# Reading the interface between a minibinder and CesF

The target is CesF, a chaperone from Enterobacteriaceae. Its binding site combines the exposed edge of a β-sheet with neighboring loops and helices. The binder is a 91-residue miniprotein that lays its first strand along that edge.

Target sequence: MNEQFLTDLAHTFGITLEEPTDALAFHDNDGHEWILECAPQSEILFFYCYLSNTEPEQMNKILEINSNREMLGMFLLSLKENKVLLNIAFPANKIDITEFTNLMENGYIIKKEIINSFLL

Starting binder sequence: MYLHQYGRDPETGERVELAKKEIDNGNVDGVAKMARSFAPDADVILVPLAGGRALLVQDGRARILSAEEARRFLDENPELPAVQAHRELTR

The predicted pose of the binder on its target:
Amino acid sequence: MNEQFLTDLAHTFGITLEEPTDALAFHDNDGHEWILECAPQSEILFFYCYLSNTEPEQMNKILEINSNREMLGMFLLSLKENKVLLNIAFPANKIDITEFTNLMENGYIIKKEIINSFLL
Amino acid sequence: MYLHQYGRDPETGERVELAKKEIDNGNVDGVAKMARSFAPDADVILVPLAGGRALLVQDGRARILSAEEARRFLDENPELPAVQAHRELTR
């Protein structure tokens, strides 16, 4: 139930969200933008960060990284409009502030590892 | 860390920015926890707040800087990655 999570998030930040909300963008400590897609009718939340533009020579490496479950956990790399995304899909009815905080931390750590190891 | 809110253009279906939200001091501990999550190995974290203020997370503690204190912290610590990111986000 996205409505309670969005309410709790707004209370945490001391803000009012405009309706209807499609997505929220956050910036991490490195200045990279993360998108939380949270459309009201969606049963799945998507949380993702743009890493880089795609280059042909990187495609095999991206597929290799996607096979590394120990590194990625439930995250994966995907492509959208010539951009590489680090993303996760999460059930909307199971998200709360604690779980979202966990997604933020895990996502940031994984992002740093990918960037540092693969220069993406 | 700050927040942009997006909606959809009903005619085109494209994502459009509805608002740039400045964090207010609703739940200081909650904001600090989320900021630490996006900077788990950082010594210094700055979160822009409304009115030119900032939340400084440093030495395991979180405190609100007034606008004057925030400006001074930025000026005194220009080399810190958190200060550089903060200037970009609040420019």

However plausible, the structures and binding effects here are computed predictions, not measurements. Each trial makes substitutions in the baseline, the best binder so far, and is compared with it.

## The paired strands and their surroundings

Binder Leu89, in the third helix, rests against target His27. Will CesF be bound less tightly after Leu89Trp?

No, it is predicted to be bound more tightly, and Trp89 enters the baseline. The tryptophan still touches target His27, which binder His4 now meets too, while binder Tyr6 gains contacts with target Ala25 and Glu33. The broad indole ring may cover the histidine better than leucine does.

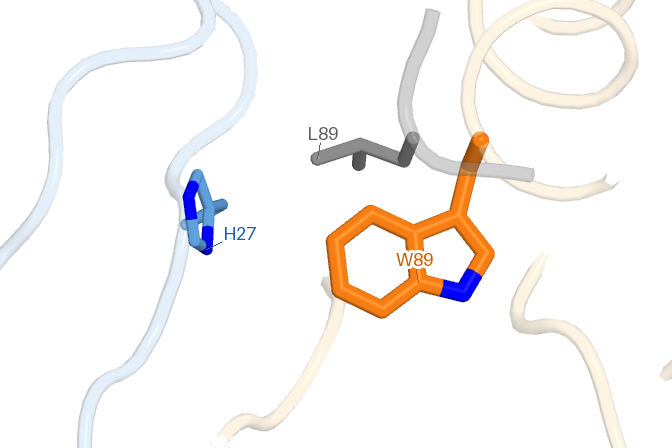
Leu89Trp beside target His27, with the old side chain in gray, the new one in orange and target residues in blue. Each close-up shows one of several predicted models, with close polar atoms joined by dashes; only those that persist from model to model count as bonds in the text.

Binder Arg15, in the second strand, forms salt bridges with target Asp22 and Glu37 and a hydrogen bond with Tyr48. Binder Phe38, in the first helix, sits among target Phe26, His27, Asp28, Trp34, Met104 and Tyr108. Can a variant with Arg15Met and Phe38Trp out-bind the baseline?

No, its predicted binding falls far short. Met15 touches target Asp22 and Ala23 but makes none of arginine's polar links. Trp38 keeps its neighbors, trading a backbone hydrogen bond with target Asn29 for a bond to the Met104 backbone. Lost charge pairing, extra bulk or both could be responsible.

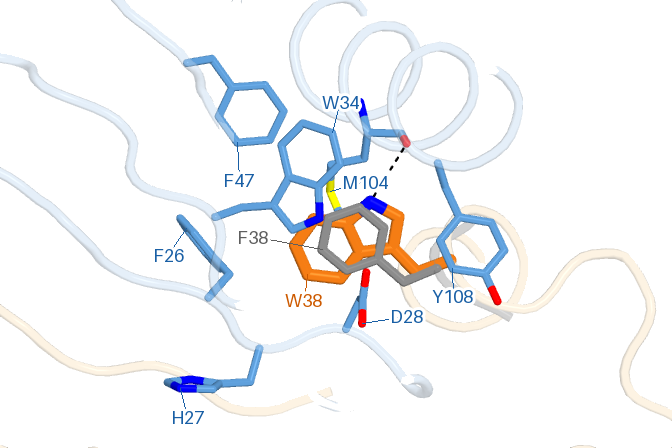
Phe38Trp among target Phe26, Trp34, Met104 and Tyr108.

Binder Arg8, in the first strand, forms a salt bridge with target Asp22, and binder Trp89 lies against target His27. What is the call on Arg8Thr with Trp89Leu: keep, cut or indifferent?

Cut; modelled binding worsens greatly. Thr8 hydrogen-bonds to target Asp22, and Leu89 still touches His27, but binder Tyr2 loses its backbone pairing with that histidine. Undoing the favorable tryptophan probably contributes, while threonine's share is unclear.

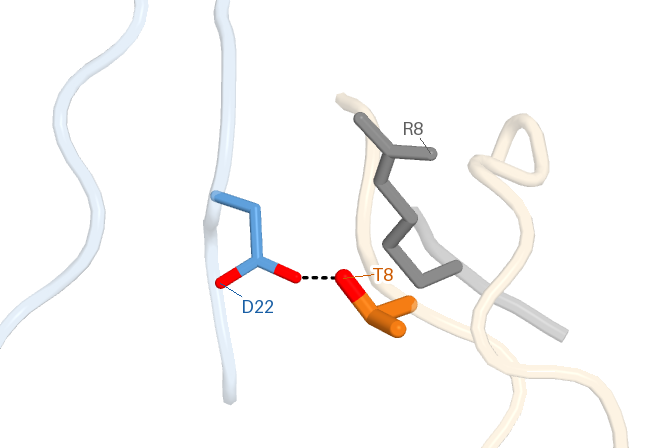
Arg8Thr beside target Asp22.

In the binder's first strand, His4 pairs with target Ala25 and touches His27, while Tyr6 contacts target Asp22, Ala23, Ala25, Glu33 and Ile35. Binder Gly26, in a loop, grazes target residues 11 to 14. Do His4Ser, Tyr6Leu and Gly26Pro leave binding increased, decreased or unchanged?

Increased, by prediction, and all three carry forward. Ser4 retains the backbone pairing, Leu6 lies against target Ala23, Ala25 and Ile35, and Pro26 brushes target Thr12 and Phe13. Leucine may suit that nonpolar patch and proline may stiffen the loop, but their effects cannot be separated.

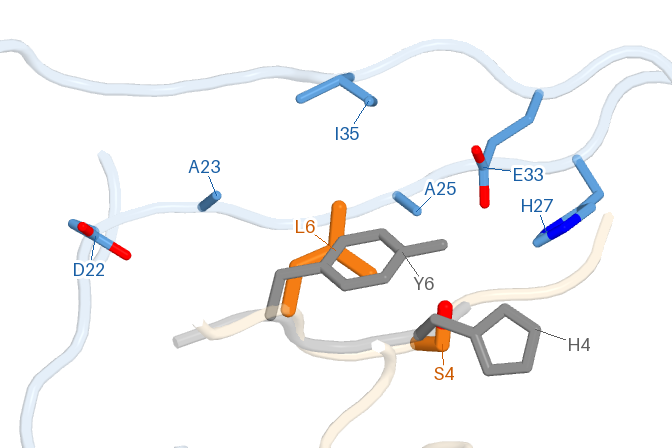
Tyr6Leu and His4Ser along target Ala23, Ala25, His27 and Ile35.

Binder Leu6 covers that nonpolar patch, and Val31, in the binder's first helix, touches target Phe13. How do Leu6Arg and Val31Tyr look for binding?

Poor; computed binding deteriorates. Arg6 gains a salt bridge with target Glu33 but leaves Ile35, and Tyr31 stays on target Phe13. The charge pair may not repay the lost nonpolar contact, or tyrosine may be too large for valine's place.

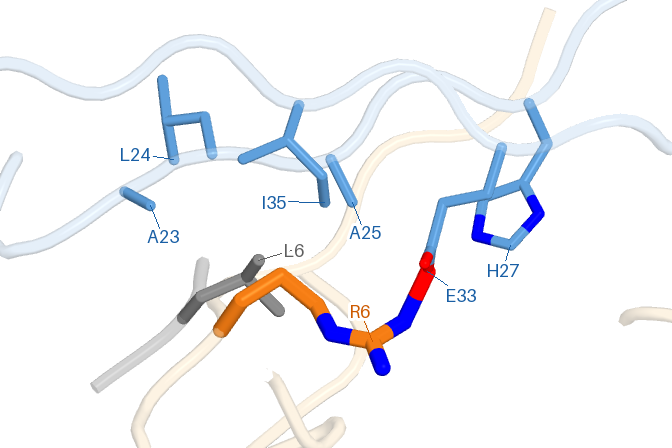
Leu6Arg near target Ala23, Ala25, Glu33 and Ile35.

## The first strand and its flanking contacts

Binder Met1 touches target Phe13. Gln5, in the binder's first strand, lies against target Leu17, Glu18 and Leu24 and hydrogen-bonds to the Glu18 backbone. Will the target be held less tightly after Met1Tyr and Gln5Thr?

Yes, far less tightly, according to the prediction. The variant cannot be placed reliably, so its contacts are unknown. Threonine may be too short to reach the target loop, though the tyrosine could also be at fault.

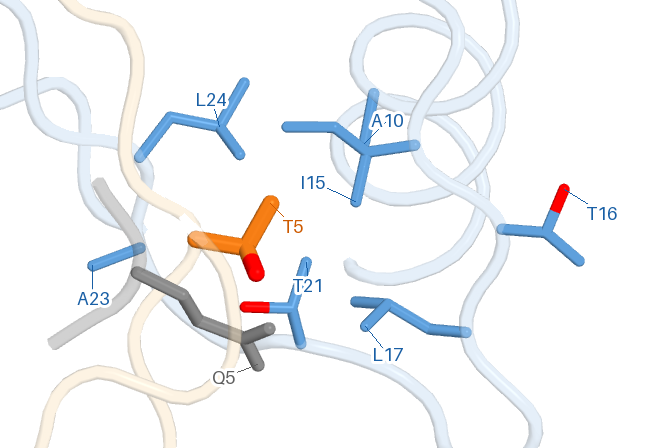
Gln5Thr with target Thr16, Leu17, Thr21 and Leu24.

Binder Gln5 reaches the backbone of target Glu18, while binder Pro26 only skims target Thr12 and Phe13. Can Gln5Met with Pro26Phe beat the baseline?

No, expected binding is much weaker, and no trustworthy bound arrangement emerges. Methionine is about as long as glutamine but lacks its hydrogen-bonding amide, and phenylalanine removes proline's constraint on the loop. Either might matter.

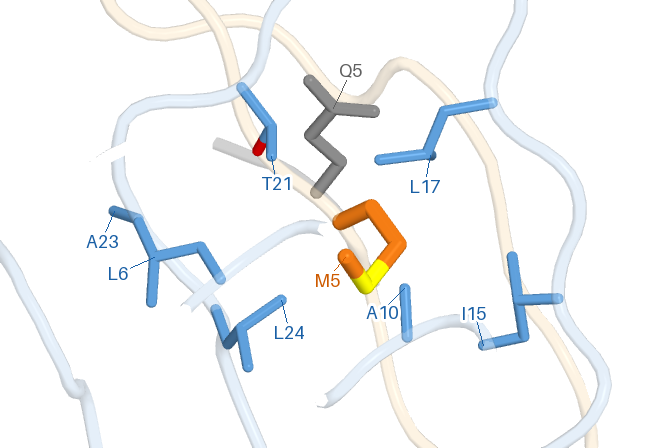
Gln5Met with target Ile15, Leu17, Thr21 and Leu24.

Lys21, in a binder loop, touches target Ile15 and hydrogen-bonds to the Thr16 backbone. Ser37, in the binder's first helix, meets target Met104 and Glu105. Should Lys21Ala with Ser37Ala be kept, cut or regarded with indifference?

Kept; predicted binding improves, and both join the baseline. Ala21 hardly reaches target Ile15, but binder Gln5 takes over the bond to target Thr16. Ala37 keeps serine's neighbors. Its methyl group may suit the helix and the adjacent methionine better, although the gain belongs to the pair.

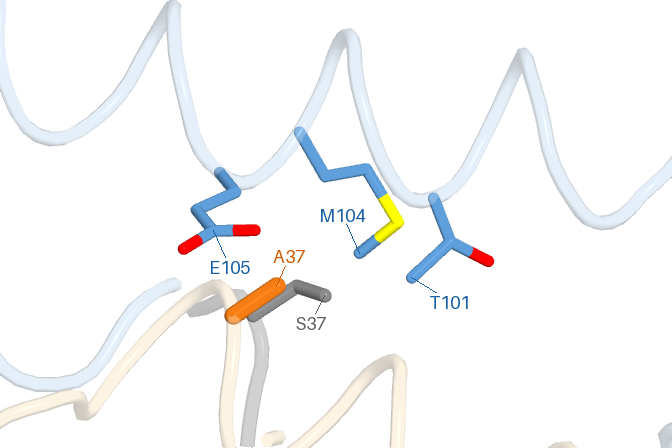
Ser37Ala facing target Thr101, Met104 and Glu105.

Binder Met1 rests on target Phe13, and binder Tyr2, in the first strand, lies against target His27 and pairs with its backbone. Is binding increased, decreased or unchanged by Met1Ile and Tyr2Leu?

Decreased, in the model. Ile1 shifts from target Phe13 to Phe26, while Leu2 preserves the His27 contacts. Leaving target Phe13 is a possible cost, but the effect of Leu2 is not isolated.

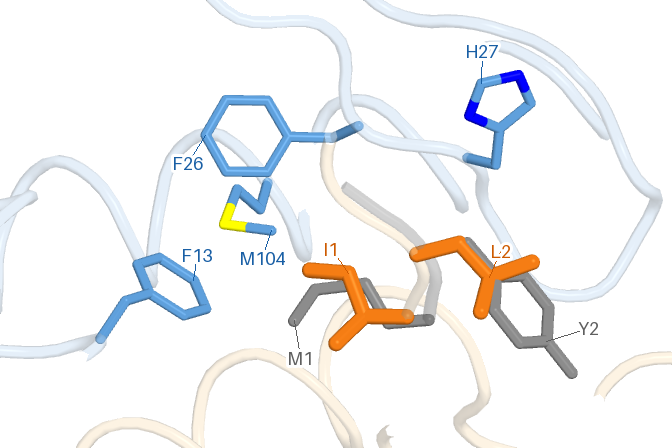
Tyr2Leu and Met1Ile near target Phe13, Phe26 and His27.

Binder Arg8 and Arg15 both form salt bridges with target Asp22, and Arg15 also reaches target Glu37 and Tyr48. Ala39, in a binder loop, touches target Asn29. What is the outlook for Arg8Leu, Arg15Lys and Ala39Gly?

Unfavorable; predicted binding weakens. Leu8 still contacts target Asp22, and Gly39 scarcely meets Asn29 on the target. Lys15 keeps the bridge to target Glu37, loses Asp22 and Tyr48, and approaches the like charge of target Lys80. Lysine may be unable to replace arginine's branched bonding network, though the other substitutions could contribute.

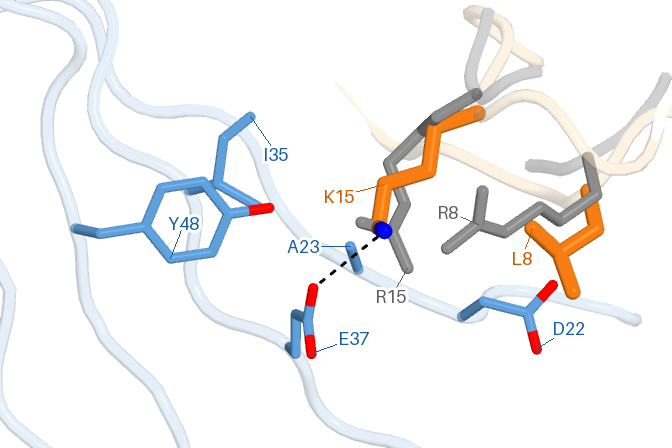
Arg15Lys and Arg8Leu with target Asp22, Glu37 and Tyr48.

## The helix and loop around target Phe13

Met34, in the binder's first helix, nestles among target Phe13, Ile97, Thr101 and Met104, and binder Ala39 touches target Asn29. Will Met34Trp and Ala39Gly loosen the hold on CesF?

Yes, the computed hold is much looser. Trp34 reaches target Leu9 and Phe26 and hydrogen-bonds to Thr101, but leaves Ile97. Gly39 again has little contact with target Asn29. A rigid indole may fit less well than flexible methionine despite its new contacts, and glycine may slacken the loop.

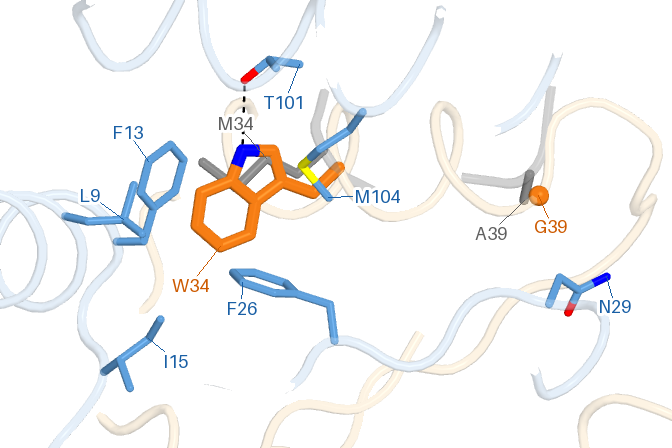
Met34Trp and Ala39Gly with target Leu9, Phe13, Asn29, Thr101 and Met104.

In the binder, Ala21 grazes target Ile15, the loop residue Asp24 pairs with the backbone of target Gly14, and Val31 touches target Thr12 and Phe13. Can a variant with Ala21Trp, Asp24Tyr and Val31Phe out-bind the baseline?

No, it is predicted to trail by a wide margin. Trp21 meets target Ile15 and Thr16, and Tyr24 keeps the backbone bond. However, Phe31 loses target Thr12, binder Ile23 leaves target Phe13, and binder Gln5 loses its bond to target Thr16. The added rings plausibly crowd this region.

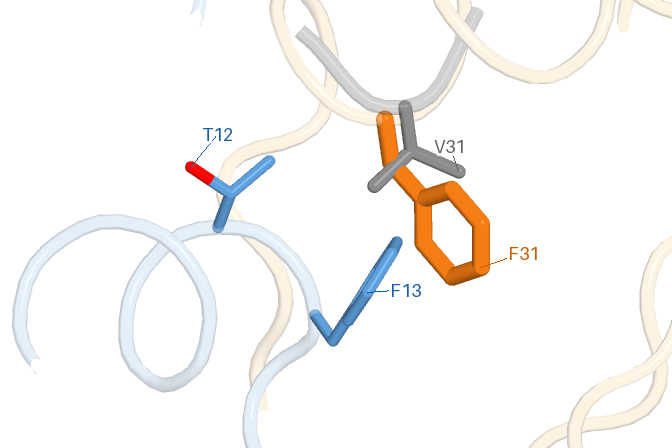
Val31Phe beside target Thr12 and Phe13.

Asn27, in a binder loop, touches target Thr12 and shares a backbone hydrogen bond with it. What is the call on Asn27Asp: keep, cut or indifferent?

Indifferent; modelled binding is about flat, and the baseline retains asparagine. Asp27 makes the same contacts, probably because it has a similar shape and the hydrogen bond needs no side-chain amide.

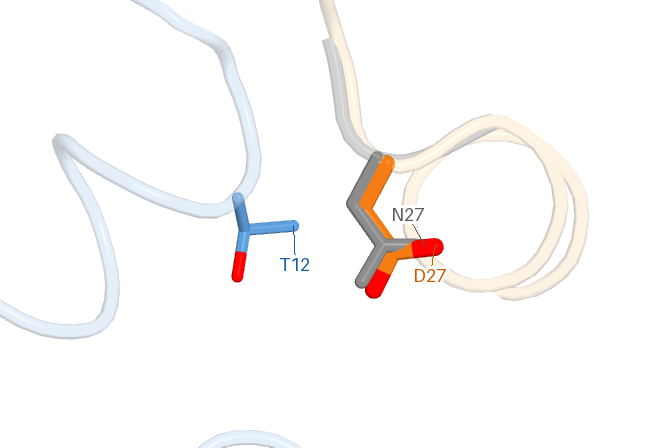
Asn27Asp beside target Thr12.

In the binder's loop, Ile23 touches target Phe13 and Asn27 holds target Thr12, while binder Phe38 occupies the pocket by target Trp34. Do Ile23Met, Asn27Leu and Phe38Trp increase binding, decrease it or leave it unchanged?

They sharply decrease predicted binding. The placement is too uncertain for contacts to explain why. Trp38 has now appeared in two much weaker variants, suggesting a size limit in its pocket, but neither trial tests it alone.

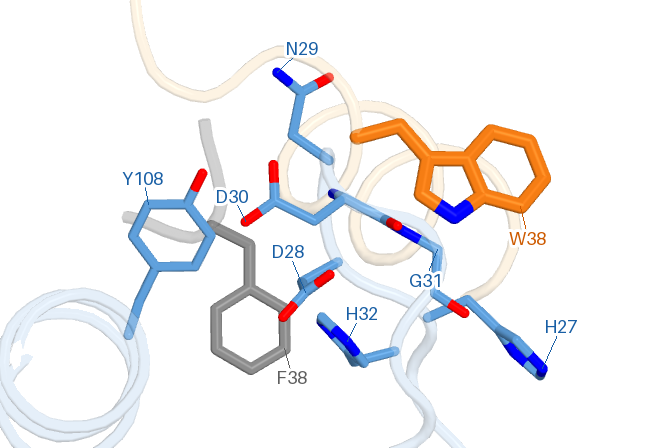
Phe38Trp, with the variant laid onto the earlier design's pose, near target His27, Asp28, Asn29 and Tyr108.

Binder Asn27 pairs with target Thr12, and Ala42, in another binder loop, lightly brushes target Asn29. How do Asn27Val and Ala42Ser look for binding?

Very poor; expected binding drops steeply, with no dependable model of the complex. Asparagine and aspartate can adopt turn geometries that β-branched valine resists, so the loop's shape may suffer. An effect of Ser42 cannot be excluded.

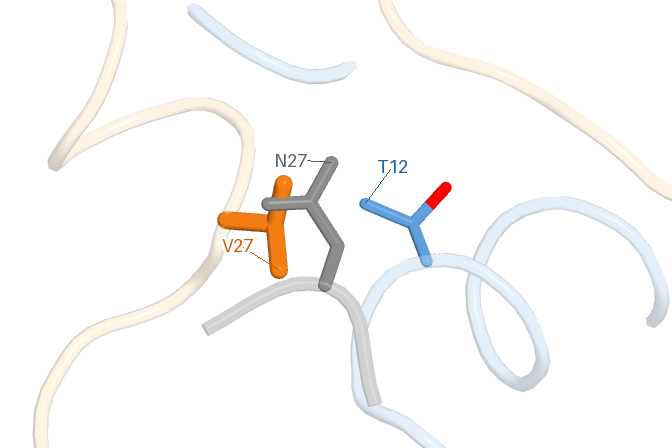
Asn27Val with target Thr12.

## The sheet edge at target Phe26 and His27

Leu3, in the binder's first strand, touches target Phe13 and Phe26, and binder Asp24 pairs with target Gly14. Will CesF be bound less tightly after Leu3Ala and Asp24Asn?

Yes, less tightly, in the prediction. Ala3 keeps target Phe26 but no longer reaches Phe13, while Asn24 preserves the backbone bond. Losing the nonpolar link between the rings seems the likelier cause, though the charge change may count too.

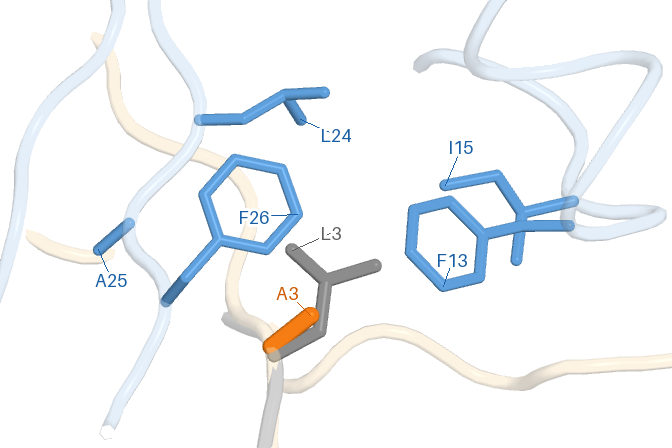
Leu3Ala among target Phe13, Ile15, Leu24 and Phe26.

Binder Tyr2 pairs with and leans on target His27, and Asn25, in a binder loop, just reaches target Gly14. Can Tyr2Ile with Asn25Met bind better than the baseline?

No, its computed binding is far weaker. Ile2 retains the contacts with target His27, and Met25 only skims target His11, Phe13 and Gly14. These contacts do not explain the loss.

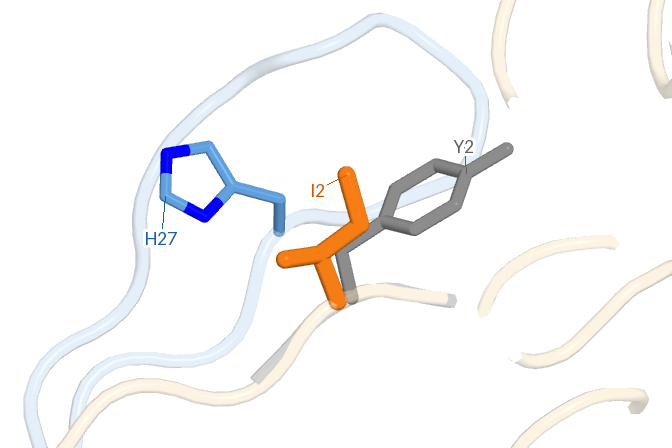
Tyr2Ile beside target His27.

In the binder's first strand, Tyr2 lies against target His27 and Arg8 forms a salt bridge with target Asp22. Are Tyr2Gln and Arg8Pro a pair to keep, to cut or to treat as indifferent?

To keep; predicted binding improves, and both enter the baseline. Gln2 preserves the contacts with target His27, while Pro8 gives up the salt bridge and settles against target Pro20. The bridge therefore seems dispensable here. Contact between the proline rings may help, but so may the glutamine.

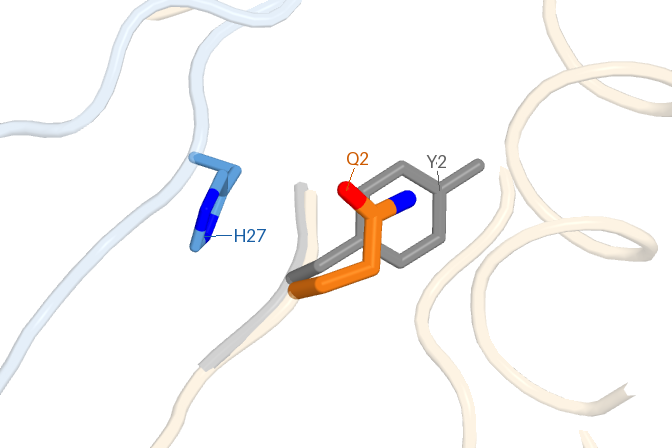
Tyr2Gln beside target His27.

## What CesF wants from a binder

The best design carries Tyr2Gln, His4Ser, Tyr6Leu, Arg8Pro, Lys21Ala, Gly26Pro, Ser37Ala and Leu89Trp. It is predicted to bind far better than the start, with a confidently modelled interface.

Its sequence: MQLSQLGPDPETGERVELAKAEIDNPNVDGVAKMARAFAPDADVILVPLAGGRALLVQDGRARILSAEEARRFLDENPELPAVQAHREWTR

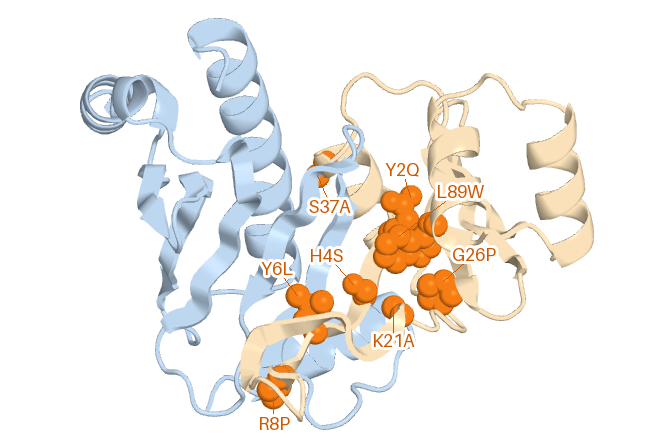
The whole final complex, with the target in pale blue, the binder in pale orange and side chains that differ from the start as orange spheres.

The predictions favor a binder strand whose positions 2, 4 and 6 pair with the target backbone between Asp22 and His27. Along it they favor nonpolar Leu3 and Leu6 and a hydrogen-bonding Gln5. Binder Arg15 complements target Asp22, Glu37 and Tyr48, and aromatic Trp89 covers target His27.

On the helical side, the favored binder surrounds target Phe13 with moderately sized nonpolar residues, including Met1, Ile23, Val31 and Met34. It places a small Ala37 against target Met104 and Phe38 in the neighboring aromatic pocket. Binder position 27 accepts asparagine or aspartate.

The predictions argue against larger rings at binder positions 31, 34 and 38, branched nonpolar residues at 27, shortening Leu3, and replacing Gln5 or Arg15. Only Leu89Trp and Asn27Asp are tested alone, so the other preferences are inferences from combined substitutions.